Engineer: The target is a MarR family transcriptional regulator from Caulobacterales: MHDHALPLSSYLSYLLYQTEQHRRAMAADLLAKHGLSFAKWVAMISLRRFGDLSMTRLAKLSATDRTTLTRSIDGLIADGLVAREASARDRRIVVIRLTDAGRTLLDRIRGEIRPLNQEVCAQLTTEEQATMTLYLQKMLGGLIVEPEWKQDVIAFSAPAPPETA

The starting minibinder is: MPSSSSSIAEFVEELIENNSDEEIIEKIEEILEEGSDSKDEKEILRALLALILIMYEAKSEEVWEAAREVYIKLLSR

A model of the two together, with the target as the first chain:
Amino acid sequence: MHDHALPLSSYLSYLLYQTEQHRRAMAADLLAKHGLSFAKWVAMISLRRFGDLSMTRLAKLSATDRTTLTRSIDGLIADGLVAREASARDRRIVVIRLTDAGRTLLDRIRGEIRPLNQEVCAQLTTEEQATMTLYLQKMLGGLIVEPEWKQDVIAFSAPAPPETA
Amino acid sequence: MPSSSSSIAEFVEELIENNSDEEIIEKIEEILEEGSDSKDEKEILRALLALILIMYEAKSEEVWEAAREVYIKLLSR
């Protein structure tokens, strides 16, 4: 009997799945034209937003399993879009860095993908989008056990600081 | 905070457009004080939404950092 109950959370879970599958499908052809899988794209966006990252932090911030991330990073290195380097802060730590070529490609794709992101949210007002952001942050905060990763999730889901004009 | 008759997005746009960084930060601290003492979940929700929107609209790192700090405090209350 309990296995056949349809609590509100089950309906919500189905909608999250459907929404994400449609969003990825809309972006897939555009990313593929630039030689990017979705995993490569999310890795590049994470590096653009947060700067140089260890593989461990990049995997968490990109929500990508380590095996997939390693293959994506190896491909991005081969294409000259990212590089592995010793951290300036601690040379024993290896970080992944977005190259100038990677930054240039990322900025071009961001301009091409922005209309797709706007279409996904087109039926939501600005306030509704902020509300959705808050609720997704609350859900993710409850799922992430490590306290430092909770702060990273909030930082990733909040806008970057404004840049100098 | 705006009343239920006006949108939070309009409130934030007007706040950012019409005020100095110092005035905006003062408003952010008022939001913290009001939210910290509130038992009204709708009041807290509106405060959190205003802070997300201030972070999106911020023109300076100082305003952005102030909004982010208060947002984290209220989200974890």

Analyst: All structures and binding effects discussed here are computed, not measured.

Engineer: What does L45→D do in the binder's third helix?

Analyst: Predicted affinity increases, and this mutant becomes the template. The starting design has no reliable placement on the target, whereas D45 rests against target L134 and forms a salt bridge with target K138. Leucine cannot pair with that positive charge, so the carboxylate probably helps fix the binder's position.

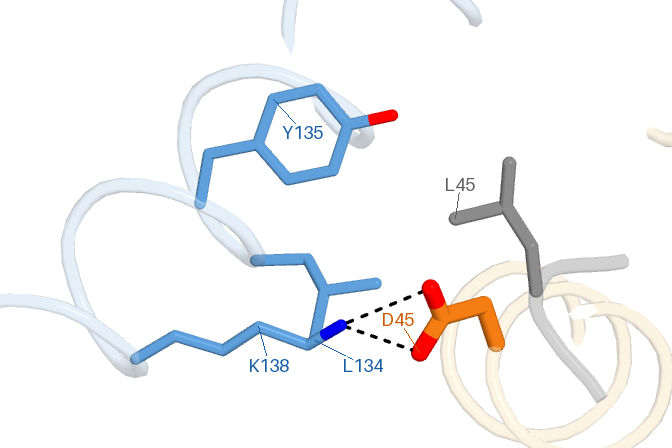
L45→D near target L134, Y135 and K138, with the old side chain gray, the new one orange and target residues blue. Throughout, dashed lines are the polar contacts of just the one model drawn; the description keeps to bonds found in a majority of the models.

Engineer: What about S60→K, in the loop after that helix?

Analyst: Computed binding is essentially unchanged, so the template keeps S60. Serine and lysine both only graze target P162, and the added charge finds no partner.

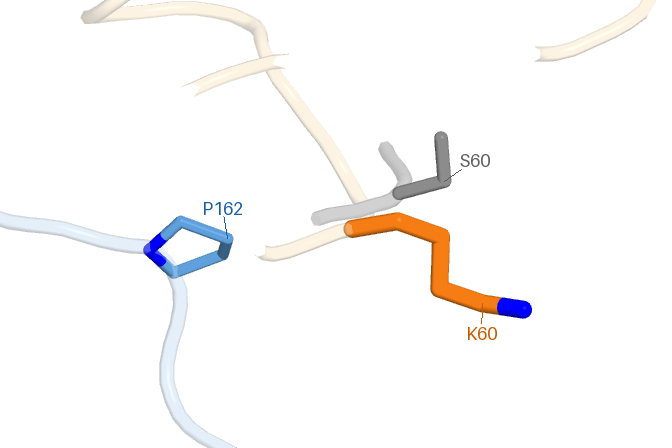
S60→K beside target P162.

Engineer: And I52→L, in helix 3?

Analyst: Predicted affinity holds level, and I52 stays. Isoleucine lies against target A130, T133, L134 and P159, and leucine keeps all of these except L134. This largely nonpolar patch seems to accept either shape of a similarly sized hydrophobic side chain.

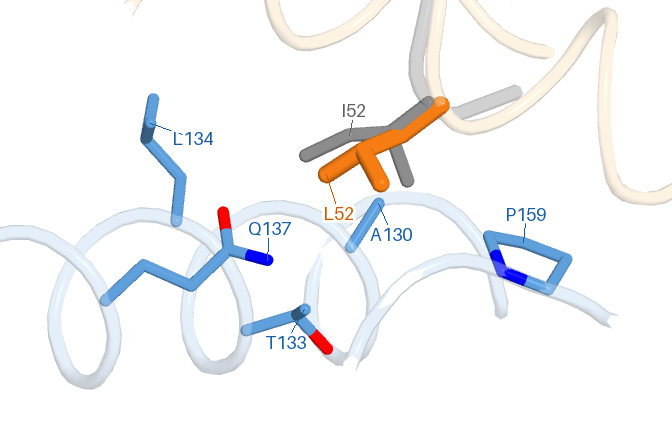
I52→L among target A130, T133, L134, Q137 and P159.

Engineer: How does M55→L + A58→E + K59→G + L75→V fare, spanning helix 3, the loop and helix 4?

Analyst: Predicted binding is much weaker, and the mutant is dropped. In the template, M55 sits against target A158 and P159, L75 meets target I154, and A58 and K59 skim target P162. The mutant has no dependable bound arrangement. Shorter side chains at 55 and 75 may lose hydrophobic contact, and glycine may loosen the loop, but no single mutation can be blamed.

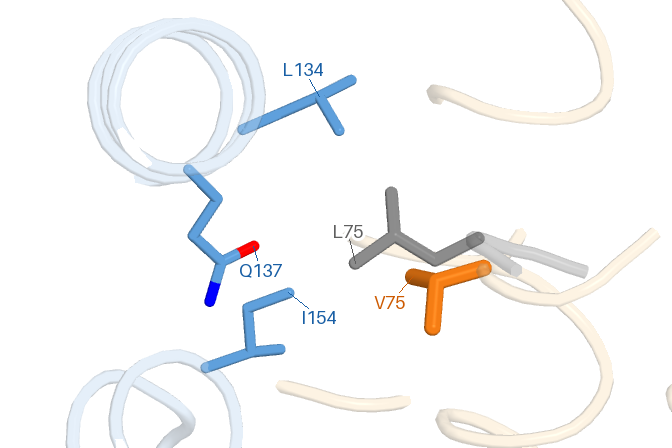
L75→V laid onto the template's pose, with target L134, Q137 and I154.

Engineer: What happens with K59→F alone, in the loop?

Analyst: There is no real change in computed binding, so K59 remains. Phenylalanine brushes target P162 just as lysine does. An aromatic ring can stack on proline, but this one apparently is not placed to do so.

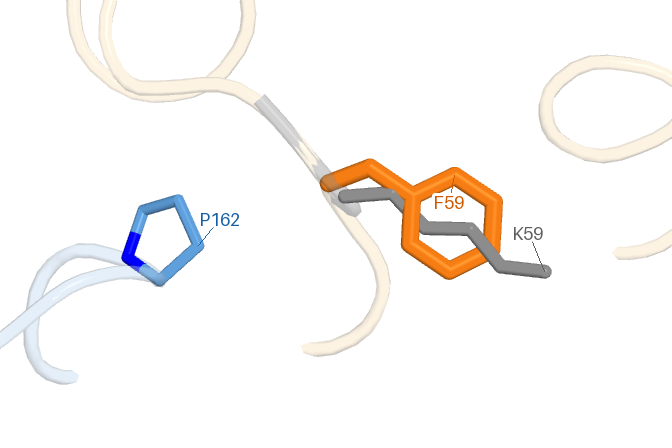
K59→F beside target P162.

Engineer: How about L48→E, in helix 3?

Analyst: Predicted affinity stays about the same, and the template keeps L48. Glutamate preserves leucine's contact with target L134 and adds a salt bridge to target K138. Meanwhile, binder L75 gains contact with K138, but binder D45 stops packing against L134. These changes may cancel, or K138 may have little to gain from another acidic partner.

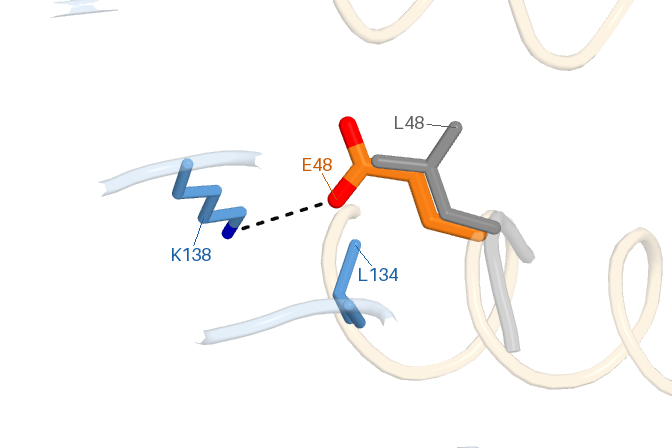
L48→E with target L134 and K138.

Engineer: What does I72→A do in helix 4?

Analyst: It leaves predicted binding about where it was and is not carried forward. Isoleucine only just reaches target Q151, and alanine makes no lasting contact, so there seems to be little to lose here in this template.

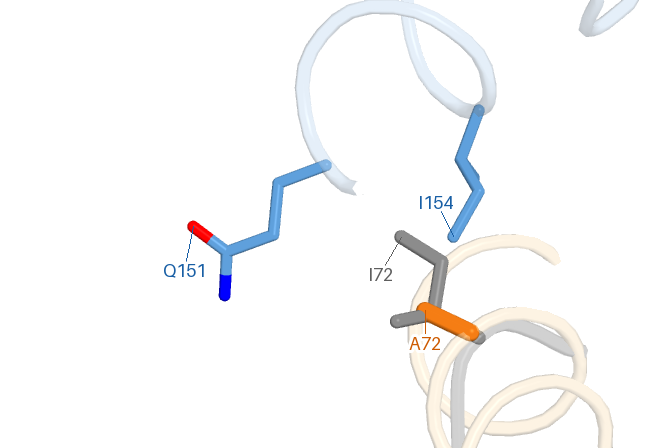
I72→A near target Q151 and I154.

Engineer: And E61→V, at the start of helix 4?

Analyst: Computed binding hardly moves, so E61 stays. Glutamate skims target P162, while valine skims both P162 and T164. Removing the charge appears to matter little when the contacts remain so light.

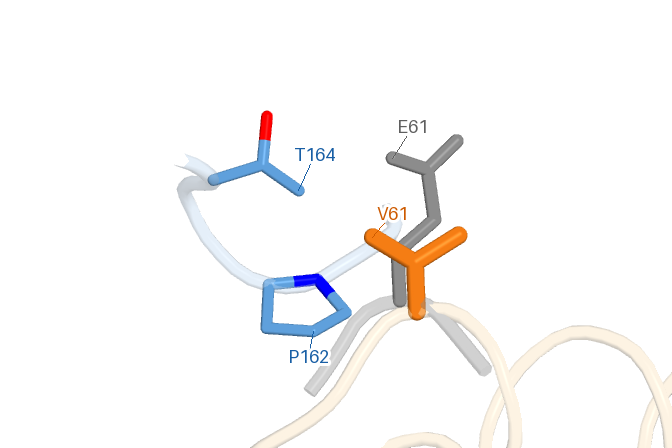
E61→V near target P162 and T164.

Engineer: What comes of A9→I + I52→R + S60→A + E61→D, which also involves helix 1?

Analyst: Predicted affinity decreases, and the template stands. There, binder A9 lies against target E127 with a backbone hydrogen bond, I52 covers target A130, T133, L134 and P159, and S60 and E61 graze target P162. The mutant cannot be placed with confidence. A charged arginine in the nonpolar patch is a plausible cause, given that leucine is tolerated at 52, but the other mutations could contribute.

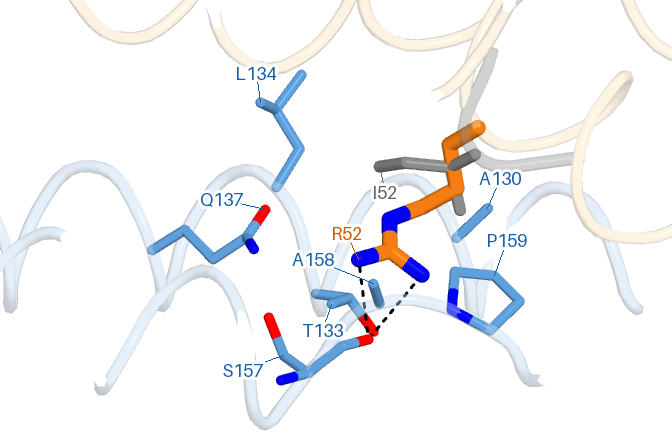
I52→R with nearby target residues, including A130, T133, L134 and P159.

Engineer: What about D45→Q + L49→Y + S60→D + R68→A, across helix 3, the loop and helix 4?

Analyst: Computed binding goes down sharply, and none of these is kept. In the template, D45 pairs with target K138, L49 contacts target E127 and A130, and S60 and R68 lightly touch target P162 and A155, respectively. The mutant has no well-defined position on the target. Glutamine lacks the charge for the salt bridge, and tyrosine may be too bulky at 49, though the effects cannot be separated.

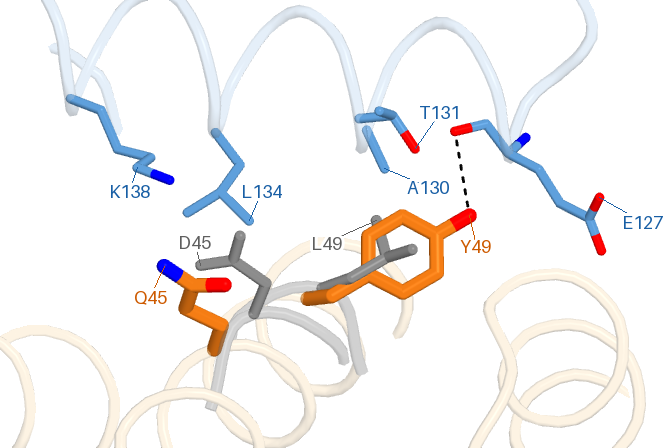
L49→Y and D45→Q with target E127, A130, T131, L134 and K138.

Engineer: How does L75→F fare, near the end of helix 4?

Analyst: Predicted binding is stronger, and F75 joins D45 in the template. Leucine contacts only target I154, while phenylalanine also reaches target L134, Q137 and K138. The larger ring probably fills the space between these helical segments, where even glutamine and lysine offer nonpolar carbons to pack against.

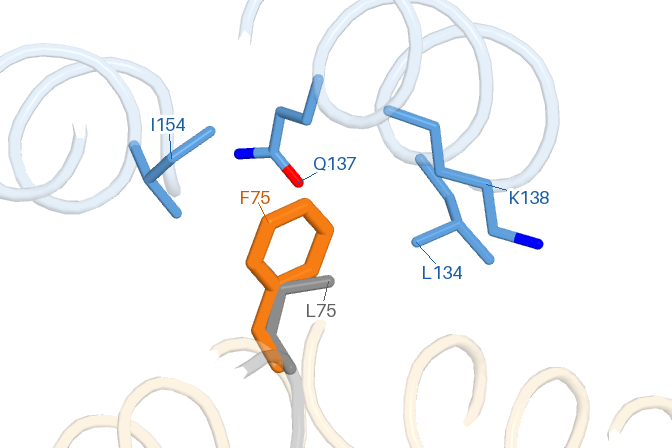
L75→F among target L134, Q137, K138 and I154.

Engineer: What does S7→N do in the loop before helix 1?

Analyst: Predicted affinity is much the same, so S7 is retained. Serine's hydrogen bond to target E127 gives way to a glancing contact from asparagine, and binder L53 loses its contact with target T126. Neither interaction seems decisive.

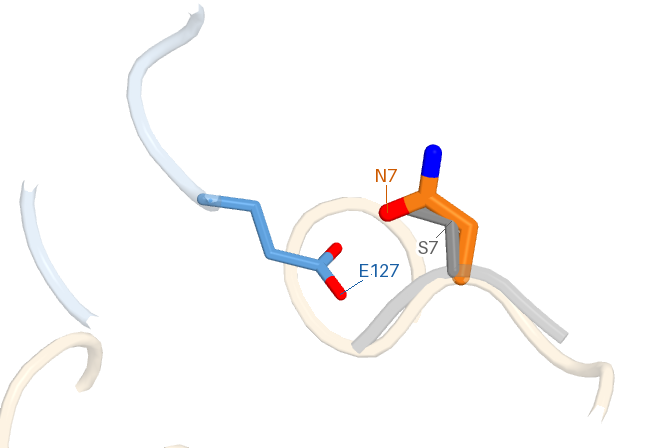
S7→N beside target E127.

Engineer: And S76→F, at the end of helix 4?

Analyst: Computed binding goes up, making this the new template. Serine has no persistent contact, but phenylalanine settles against target K150, Q151 and I154. It likely extends the hydrophobic surface of neighboring binder F75, enough to outweigh binder L53 losing contact with target T126.

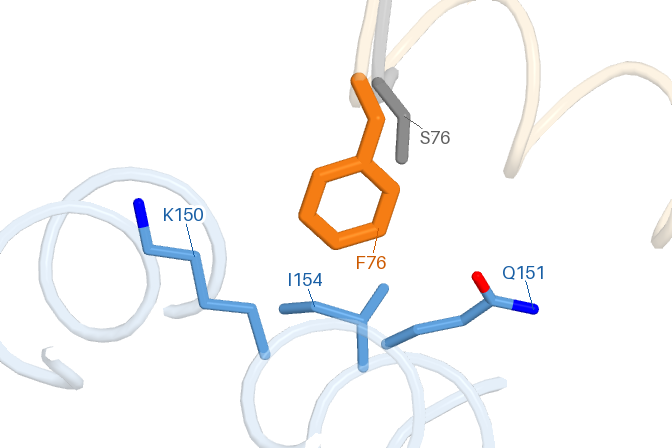
S76→F with target K150, Q151 and I154.

Engineer: What happens with D45→T, back in helix 3?

Analyst: Predicted binding is weaker, so D45 stays. Aspartate packs against target L134 and pairs with target K138, while neutral threonine only grazes them. Together with the starting leucine and the mutant containing glutamine, this suggests that the negative charge matters here and polarity alone is not enough.

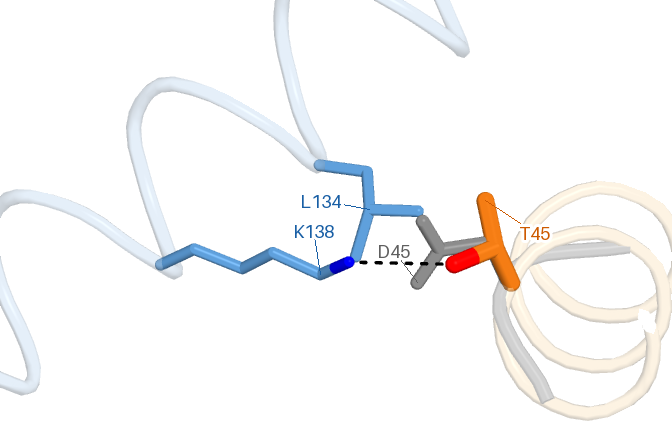
D45→T with target L134 and K138.

Engineer: What about G35→A + L49→I + E61→Y + R68→H, across helices 2, 3 and 4?

Analyst: Predicted affinity increases, and the whole set is kept. At binder position 49, contact shifts from target A130 and T131 to T131 and L134. Binder Y61 rests on target P161, where glutamate only skimmed P162. Binder H68 brushes target A155, as arginine did, and also A158. Position 35 makes no steady contact either way. Elsewhere, binder I8 and L53 gain packing against target E127 and T126, respectively. The ring against proline and the shifted hydrophobic contact are plausible contributors, but none of these mutations is tested alone.

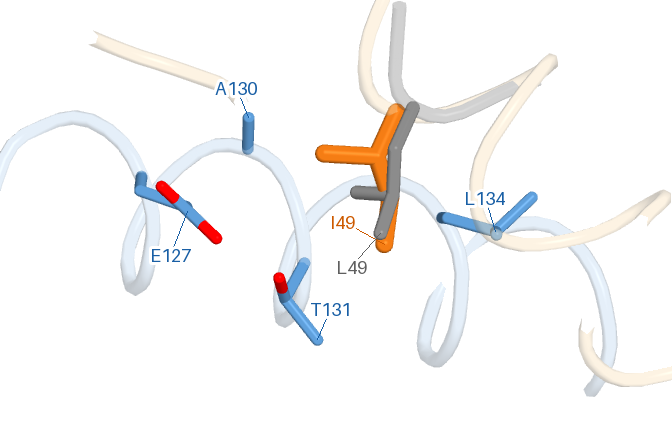
L49→I with target E127, A130, T131 and L134.

Engineer: Which design is best overall?

Analyst: The one carrying G35→A + L45→D + L49→I + E61→Y + R68→H + L75→F + S76→F. Its predicted binding is far stronger than the starting design's, and its interface is modelled with confidence: MPSSSSSIAEFVEELIENNSDEEIIEKIEEILEEASDSKDEKEIDRALIALILIMYEAKSYEVWEAAHEVYIKLFFR

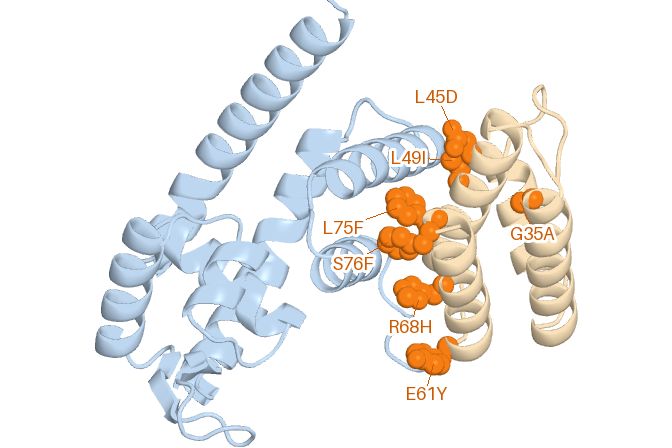
The final complex, with the target pale blue, the binder pale orange and side chains that differ from the start as orange spheres.

Engineer: What does this target want from a binder?

Analyst: The predictions favor a mostly hydrophobic face on binder helices 3 and 4, with aspartate at 45 to pair with target K138. In helix 3, L48, I49, I52 and L53 cover the target helix from T126 to L134, while M55 and Y56 meet target P159.

In helix 4, they favor aromatic side chains. Binder F75 and F76 both engage target I154, and each raises predicted affinity as a single mutation. Binder Y61 and W64 lie against the target's proline-rich loop, with W64 hydrogen bonding to the P159 backbone. Binder Y71 hydrogen bonds to target Q137, and binder I72 contacts target A155. Near the binder's N-terminus, S7 and the backbone of I8 and A9 hydrogen bond to target E127, although S7 appears replaceable.

Single changes at loop positions 59 and 60, or an extra acid at 48, bring no predicted gain. The clearest thing to avoid is losing the negative charge at 45. Charge at 52, a bulky ring at 49 and shorter side chains at 55 or 75 are also suspect, though that evidence comes only from combined mutations.